# A nanobody against ribonuclease P protein component 3

The starting design is a nanobody that sits across two helices and their adjoining loops on ribonuclease P protein component 3 of Natronomonas pharaonis. All structures and binding outcomes here are predicted, not measured.

Target sequence: MYEGVHAHPDGNATVARFAETAASRGYDGIVVRNHGDAQTDYDADAVAAEYGVEVVSGIEIRTDDTAQASGLVGNYRSKRDIVCVHGGELNRFAVEEPKVDVLAHPMRDGDVNHVLAKAAAENGVHFEFNFGRVLRADGGKRVQAIQGLRKLRELVDQYDAPYVVSADPESHLELRSSRDLAAVGETVGFDREAITDGLAAWADIVERNRRRRSAAVVEPGVRIERADGETDDSRE

Starting design: QLQLVESGGGLVQAGGSLRLSCTASGSIRGMGWFRQGPGKEREFVAYILLLGETTYYADSVKGRFTISRDNAKNTLYLQMNSLKSEDTAVYYCAAHPDKITPERVWGKGTRVTVSS

Folding the sequences together gives this model.
């Protein structure tokens, strides 16, 4: 099971602090998915060796227009294990682009309908069930977050769309164990298995994308596969 | 109570090779090697996570050192090739126990000296 995190300067904790906390919460890894305008430097190998969890390279693309978003997705596809798009105005772009892995918090400043849910299922774009506002917002924003999660769950179930789950931690203190997050999901109306499956789906995306890179390197007329657990070249 | 026993250290000429071993007494989720050179801080060398069998290397040793594991013997190996004087250090085996904890358990270390 993995958790997607926003590290300093996009959040309030270092990658190392998130990895330490993730290890103590029983996670196998973290996905560093800072917004493209707030990226961070870290030594993934050293942090993994320090805390015994995988540190996955990711990004959450946030831009003002779809042409810029498309260019950034293309650029980062080969440079990150996981490519996320910041949900809201970019919802349609993201679900129509097969190079996108995750559409983050699509109901926060946007909406999803049956057309977008069907497109996500067809293109293999994962919706994120983001519990950040359920856990940390007050009043009307929390109510809206619960209603948005319930609507999105109905669409995901109806169209068999792929999904991930996150507590959306911006500090190590906000990183919840899978047991705690599953209990929160139940209060919203999720099955516990749906929450744990959503936390596991991050790892499935990583494995898929690394396999695709390895297959591209071994294409006809080229050559040699890669060592286990190491991938360099992008691919489709 | 997890214990780590290193072996294989010694004196070797620059350009030579050496193989380190570390045996763990219990279940681990990851294990690897760290080193401390004269007057330096302890640094990461190589590590393996057992889930997914993912290997990690410090930039200074990539292409020269290979980490491997014999699961049946619960033993970790570090093959060190093309050794340089900068590789002179005490090499420590470390492991994360199978139980959920961020803390590593350390071996006593084995000395590697690379002479020119």
């Amino acid at each position: 099971m993995y958790e997607g995190v926003h590290a300093h300067p996009d959040g309030n904790a270092t990658v190392a602090r998130f990895a330490e906390t993730a290890a103590s919460r029983g996670y196998d890894g973290i996905v560093v998915r800072n917004h493209g305008d707030a990226q961070t430097d870290y030594d993934a190998d050293a942090v993994a060796a320090e805390y015994g969890v995988e540190v996955v390279s990711g990004i959450e693309i946030r831009t003002d227009d779809t042409a810029q978003a498309s260019g950034l997705v293309g650029n980062y596809r080969s440079k990150r294990d996981i490519v996320c798009v910041h949900g809201g105005e970019l919802n349609r772009f993201a679900v129509e682009e097969p190079k996108v892995d995750v559409l983050a918090h699509p109901m926060r400043d946007g909406d999803v309908n049956h057309v977008l849910a069907k497109a996500a299922a067809e293109n293999g774009v994962h919706f994120e069930f983001n519990f950040g506002r359920v856990l940390r917002a007050d009043g009307g924003k929390r109510v809206q977050a619960i209603q948005g999660l319930r609507k999105l769950r109905e669409l995901v179930d109806q169209y068999d769309a792929p999904y991930v789950v996150s507590a959306d931690p911006e500090s190590h203190l906000e990183l919840r164990s899978s047991r705690d997050l599953a209990a929160v999901g139940e209060t919203v109306g999720f099955d516990r298995e749906a929450i744990t499956d959503g936390l596991a789906a991050w790892a499935d995306i990583v494995e898929r994308n690394r396999r695709r890179r390895s297959a591209a390197v071994v294409e006809p007329g080229v050559r040699i596969e890669r060592a286990d657990g190491e991938t360099d070249d992008s691919r489709e | 109570q997890l214990q780590l026993v290193e072996s294989g250290g010694g004196l070797v000429q620059a350009g030579g090779s050496l193989r380190l071993s570390c045996t763990a007494s219990g279940s681990i989720r990851g294990m690897g090697w760290f080193r401390q050179g004269p007057g330096k801080e302890r640094e990461f060398v190589a590590y393996i996570l057992l889930l997914g069998e993912t290997t990690y290397y410090a930039d200074s040793v990539k292409g020269r050192f290979t980490i491997s594991r014999d699961n049946a013997k619960n033993t970790l190996y570090l093959q060190m090739n093309s050794l340089k004087s900068e590789d002179t250090a005490v090499y420590y085996c470390a492991a994360h126990p199978d139980k959920i904890t961020p803390e590593r358990v350390w071996g006593k270390g084995t000395r590697v000296t690379v002479s020119s």

Numbering is sequential along each chain and follows no antibody scheme. Binder F34, F44, Y47 and Y56 cover the target helix around D45–A49, while binder R29 and H96 hydrogen-bond to the backbone at its end. Binder L49 lies along target G52–E54, and binder I100 meets the other helix near target S24.

1. The first variant combines T55E and R104K. T55 has no steady contact, while R104 forms a salt bridge with target E50. Together, the edits are predicted to favor binding, and the variant becomes the current lead. K104 keeps the bridge and adds a hydrogen bond to the E50 backbone, a plausible source of the gain, since E55 finds no partner.

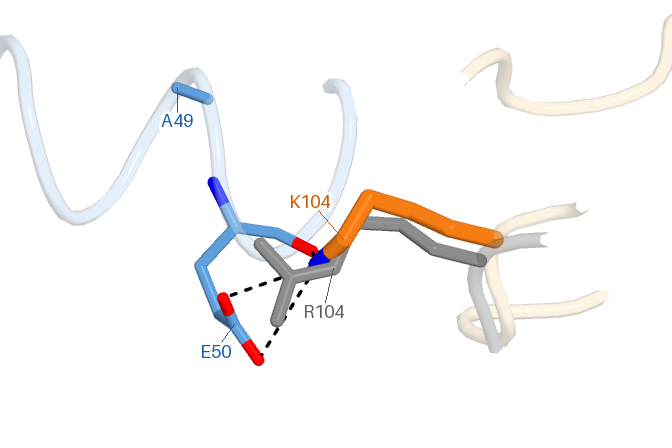
R104K beside target A49 and E50, with the old side chain gray, the new one orange and target residues blue. Only one of the repeated predictions is pictured each time, with dashes for its possible hydrogen bonds; the discussion ignores those that don't recur across predictions.

2. R29E, T54Y and Y56H alter, respectively, a hydrogen-bond donor to the target Y51 and G52 backbone, a marginal contact with target E54 and R210, and a ring against target D45 and A48. Predicted binding is far weaker than for the current lead. Y54 and H56 both engage the target, but E29 does not, probably because glutamate cannot donate arginine's hydrogen bonds.

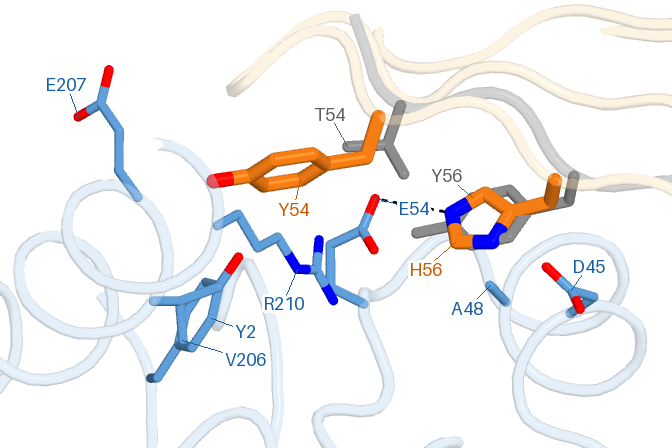
Y56H and T54Y near target D45, A48, E54 and R210.

3. Y47V, Y56T and I100R replace two rings on target D45, A48 and A49 and an isoleucine on target S24–G26. The computed change in binding is a large decrease. No reliable pose emerges, so lost aromatic packing is only a possible cause.

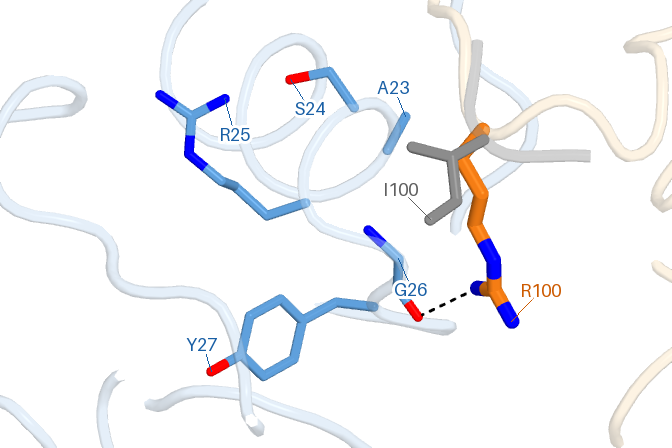
I100R beside target A23–Y27.

4. H96F, I100H and P102L come together. H96 bonds to the backbone of target E50 and G52, I100 covers target S24–G26, and P102 rests on target E20 and S24. Jointly, the edits appear to disfavor binding strongly in the prediction. H100 bonds to the target S24 backbone and L102 touches target E20 and A23. F96 still packs but cannot hydrogen-bond, which may explain the loss.

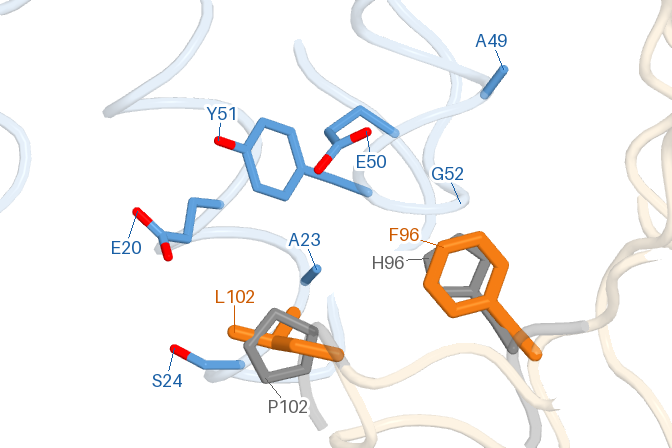
H96F and P102L with target E20, A23, S24 and A49–G52.

5. Y47I, H96L and I100T change the residues facing target A49, E50–G52 and S24–G26, respectively. Modelled binding strength falls far below that of the current lead. The pose shifts: I47 meets target A48 and A49, L96 keeps only target G52, and T100 disengages. Binder R29 also loses its hydrogen bonds, suggesting that the helix end is no longer anchored.

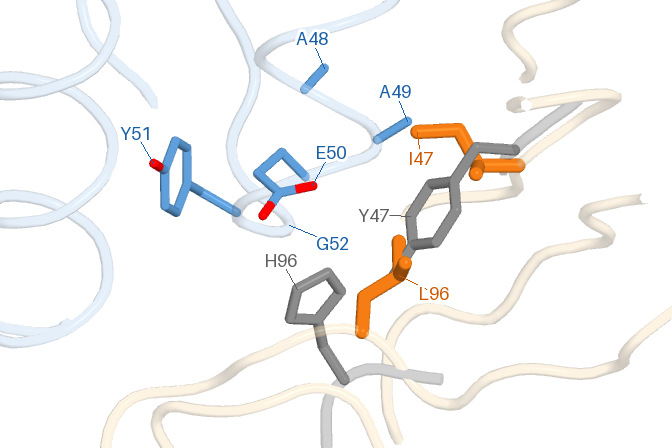
H96L and Y47I beside target A48–G52.

6. R29V, L49Y and K104N affect the bonds to target Y51 and G52, the packing along target G52–E54 and the salt bridge to target E50. The predicted effect is a large drop in binding. The binder cannot be placed with confidence, though removing two positively charged anchors could plausibly contribute.

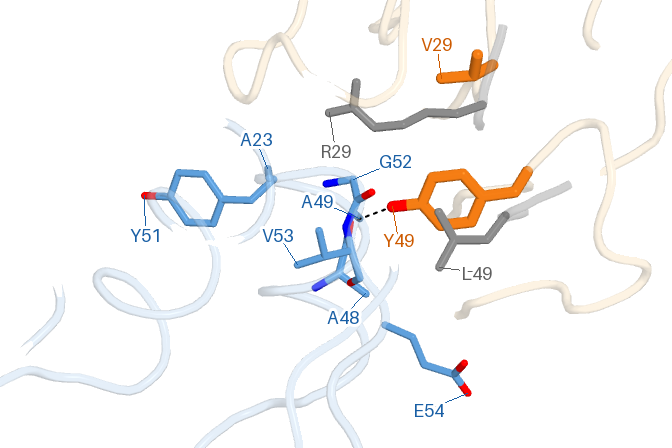
L49Y and R29V near target Y51–E54.

7. L49M, T54K and Y56R surround target E54: L49 lies against it, T54 grazes it and target R210, and Y56 covers nearby target D45 and A48. As a set, the edits are expected to disfavor binding. K54 and R56 gain salt bridges to E54, but M49 loses that contact. Repulsion between K54 and target R210, and the loss of binder Y57's backbone bond to target D45, may outweigh the new pairs.

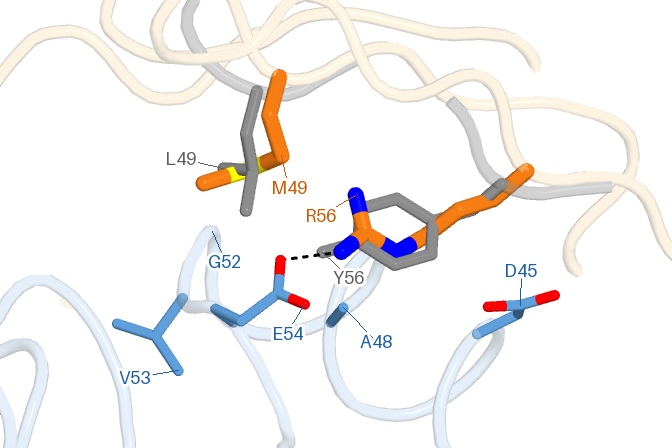
Y56R and L49M with target D45, A48 and G52–E54.

8. I28T, E55T and I100G change two residues without steady contacts and the isoleucine on target S24–G26. Predicted binding is stronger than for the current lead, and all three edits carry forward. G100 makes a backbone-to-backbone hydrogen bond with target A23, and binder K99 gains a salt bridge to target D28. Shedding bulk may let the loop settle closer.

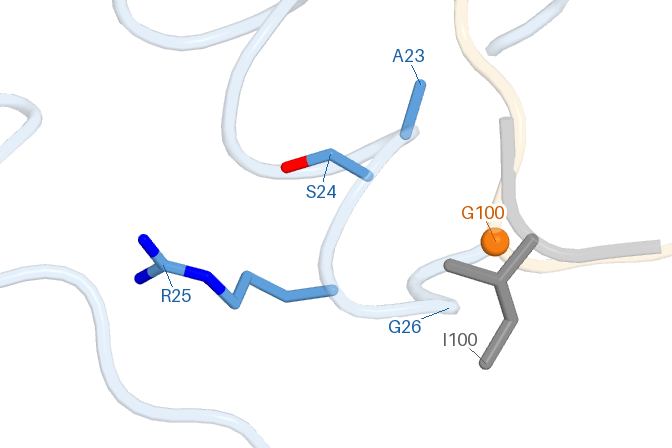
I100G beside target A23–G26.

9. H96Y, G100S and P102H alter residues bonded to the target backbone at E50, G52 and A23, plus the proline on target E20 and S24. Computed binding decreases sharply. Without a dependable pose, contacts cannot say which edit is responsible.

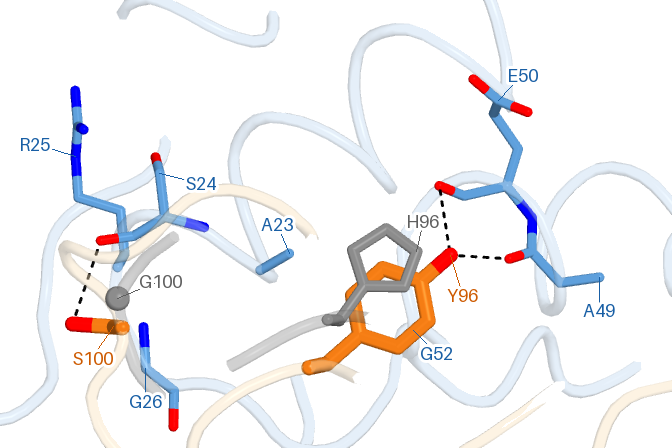
H96Y and G100S near target A23–G26, E50 and G52.

10. E53G removes a side chain with no steady contact, and G100P replaces the glycine bonded to target A23. The pair is predicted to favor binding slightly and joins the current lead. P100 only brushes target A23–G26, and binder K99 loses its salt bridge, while binder P102 reaches target Y51. These contacts hardly explain the gain, although proline may stiffen the loop.

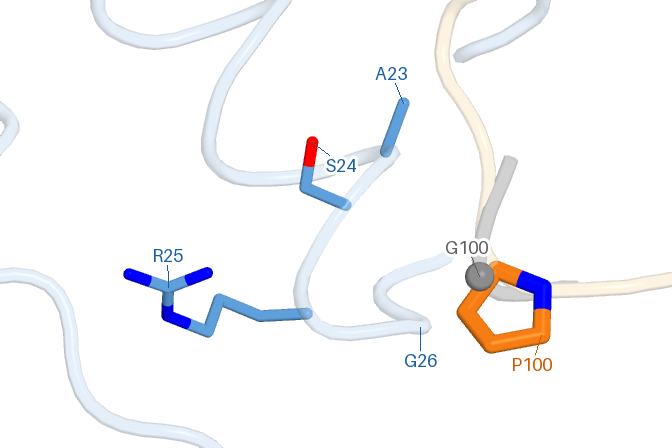
G100P beside target A23–G26.

11. Y47L and Y56A remove one ring from target A49 and G52 and another from target D45 and A48. Modelled affinity is far lower than for the current lead. Both replacements still touch the helix, but binder F44 loses target D45 and A46, and binder Y57 loses its backbone bond. The tyrosines may therefore help seat their neighbors.

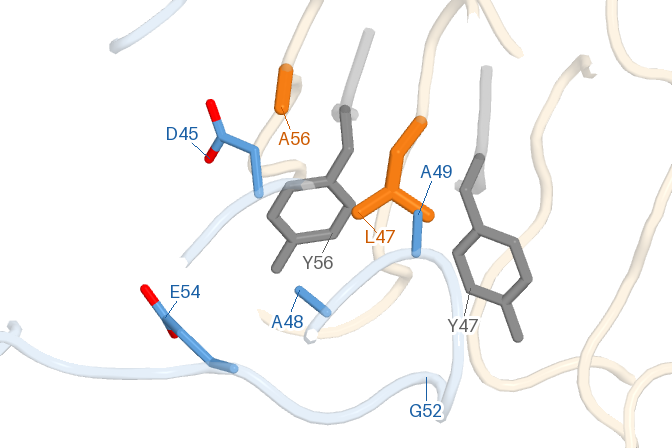
Y47L and Y56A with target D45, A48, A49 and G52.

12. R29N shortens the donor to target Y51 and G52, and P100M replaces a light contact with target A23–G26. The predicted change in binding is a decrease. N29 bonds only to G52, M100 rests on target R25, and binder H96 loses its bond to G52. A looser hold on the helix end is a likely contributor.

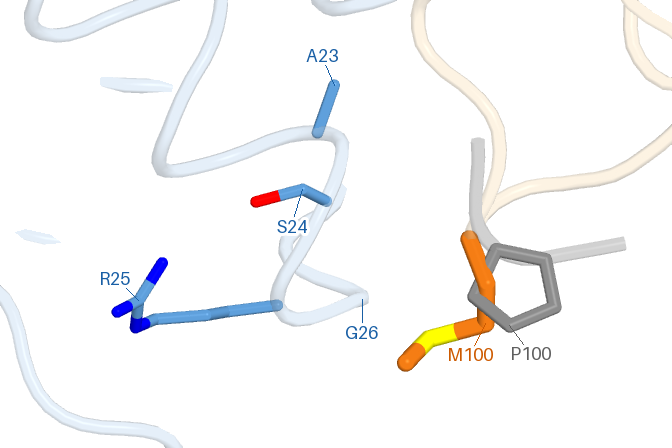
P100M beside target A23–G26, with the old binder superimposed on the new pose.

13. Y47I, H96L and K104F replace the ring on target A49, the histidine bonded to target E50 and G52, and the lysine paired with E50. Together they are predicted to disfavor binding heavily. No trustworthy pose results, plausibly because nonpolar side chains cannot supply those hydrogen bonds or the salt bridge.

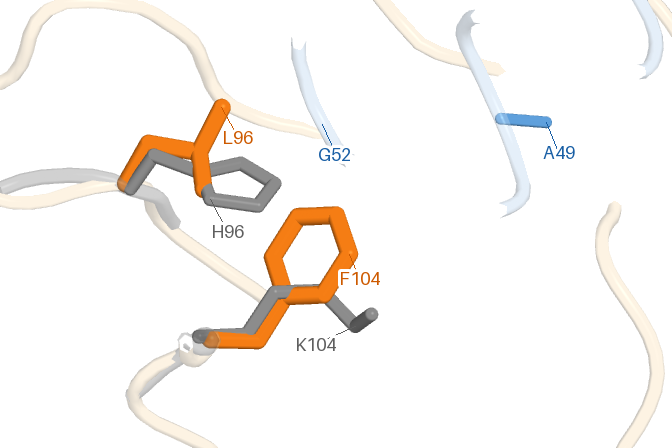
H96L and K104F near target A49 and G52, with the old binder superimposed on the new pose.

14. T28I, G52L and T55K all change residues lacking steady target contacts. Computed binding is slightly stronger than for the current lead, so the edits are kept. Binder L52 reaches target V206 and E207 on another helix, and binder T54 gains hydrogen bonds to target E54 and R210. This wider footprint probably helps, as I28 and K55 remain unengaged.

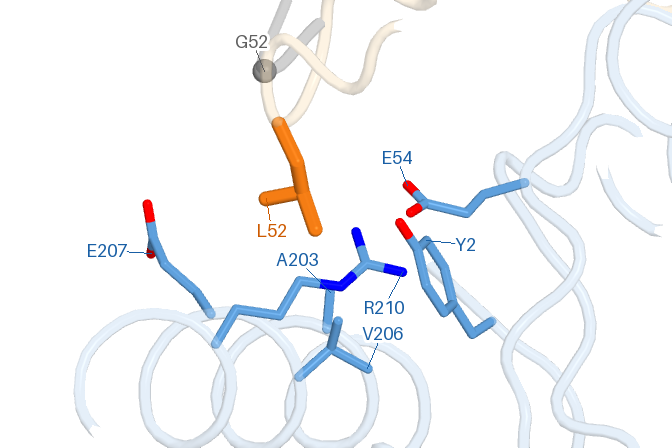
G52L near target E54, V206, E207 and R210.

15. Y47F removes the hydroxyl from the ring on target A49, and P102H replaces the proline on target E20 and S24. Predicted binding decreases. F47 keeps its contact and H102 bonds to S24, but binder Y57 loses its bond to target D45, and binder H96 its bonds to target E50 and Y51. The cost may thus be indirect.

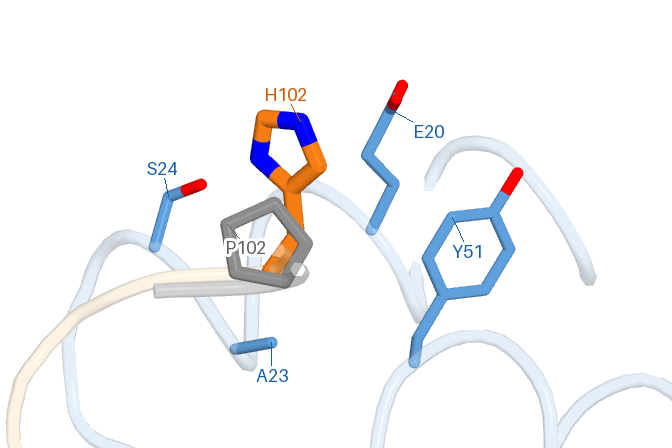
P102H with target E20, A23, S24 and Y51.

Variant 14 is the best overall, with a confidently modelled interface and far better predicted binding than the start. It carries G52L, E53G, T55K, I100P and R104K.

Final design: QLQLVESGGGLVQAGGSLRLSCTASGSIRGMGWFRQGPGKEREFVAYILLLLGTKYYADSVKGRFTISRDNAKNTLYLQMNSLKSEDTAVYYCAAHPDKPTPEKVWGKGTRVTVSS

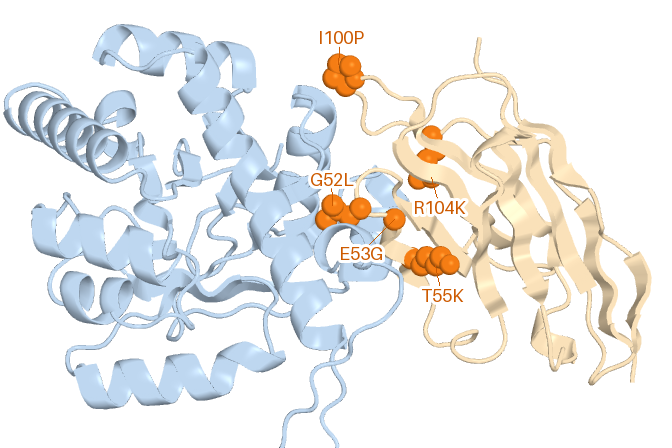
The final complex, with the target pale blue, the binder pale orange and side chains that differ from the start as orange spheres.

Because every variant combines edits, preferences at single positions remain inferences. The predictions favor hydrogen-bond donors at the target's E50–G52 helix end: binder R29, H96 and K104, the last also pairing with E50. They favor aromatic cover of target D45–A49 by binder F34, F44, Y47 and Y56, with binder L49 alongside and L52 and T54 extending toward target V206–R210. Near target A23–G26, they favor glycine or proline at binder position 100 and proline at 102. They argue against replacing binder R29, H96, P102 or either of those tyrosines, even for new salt bridges, and against placing positive charge beside target R210.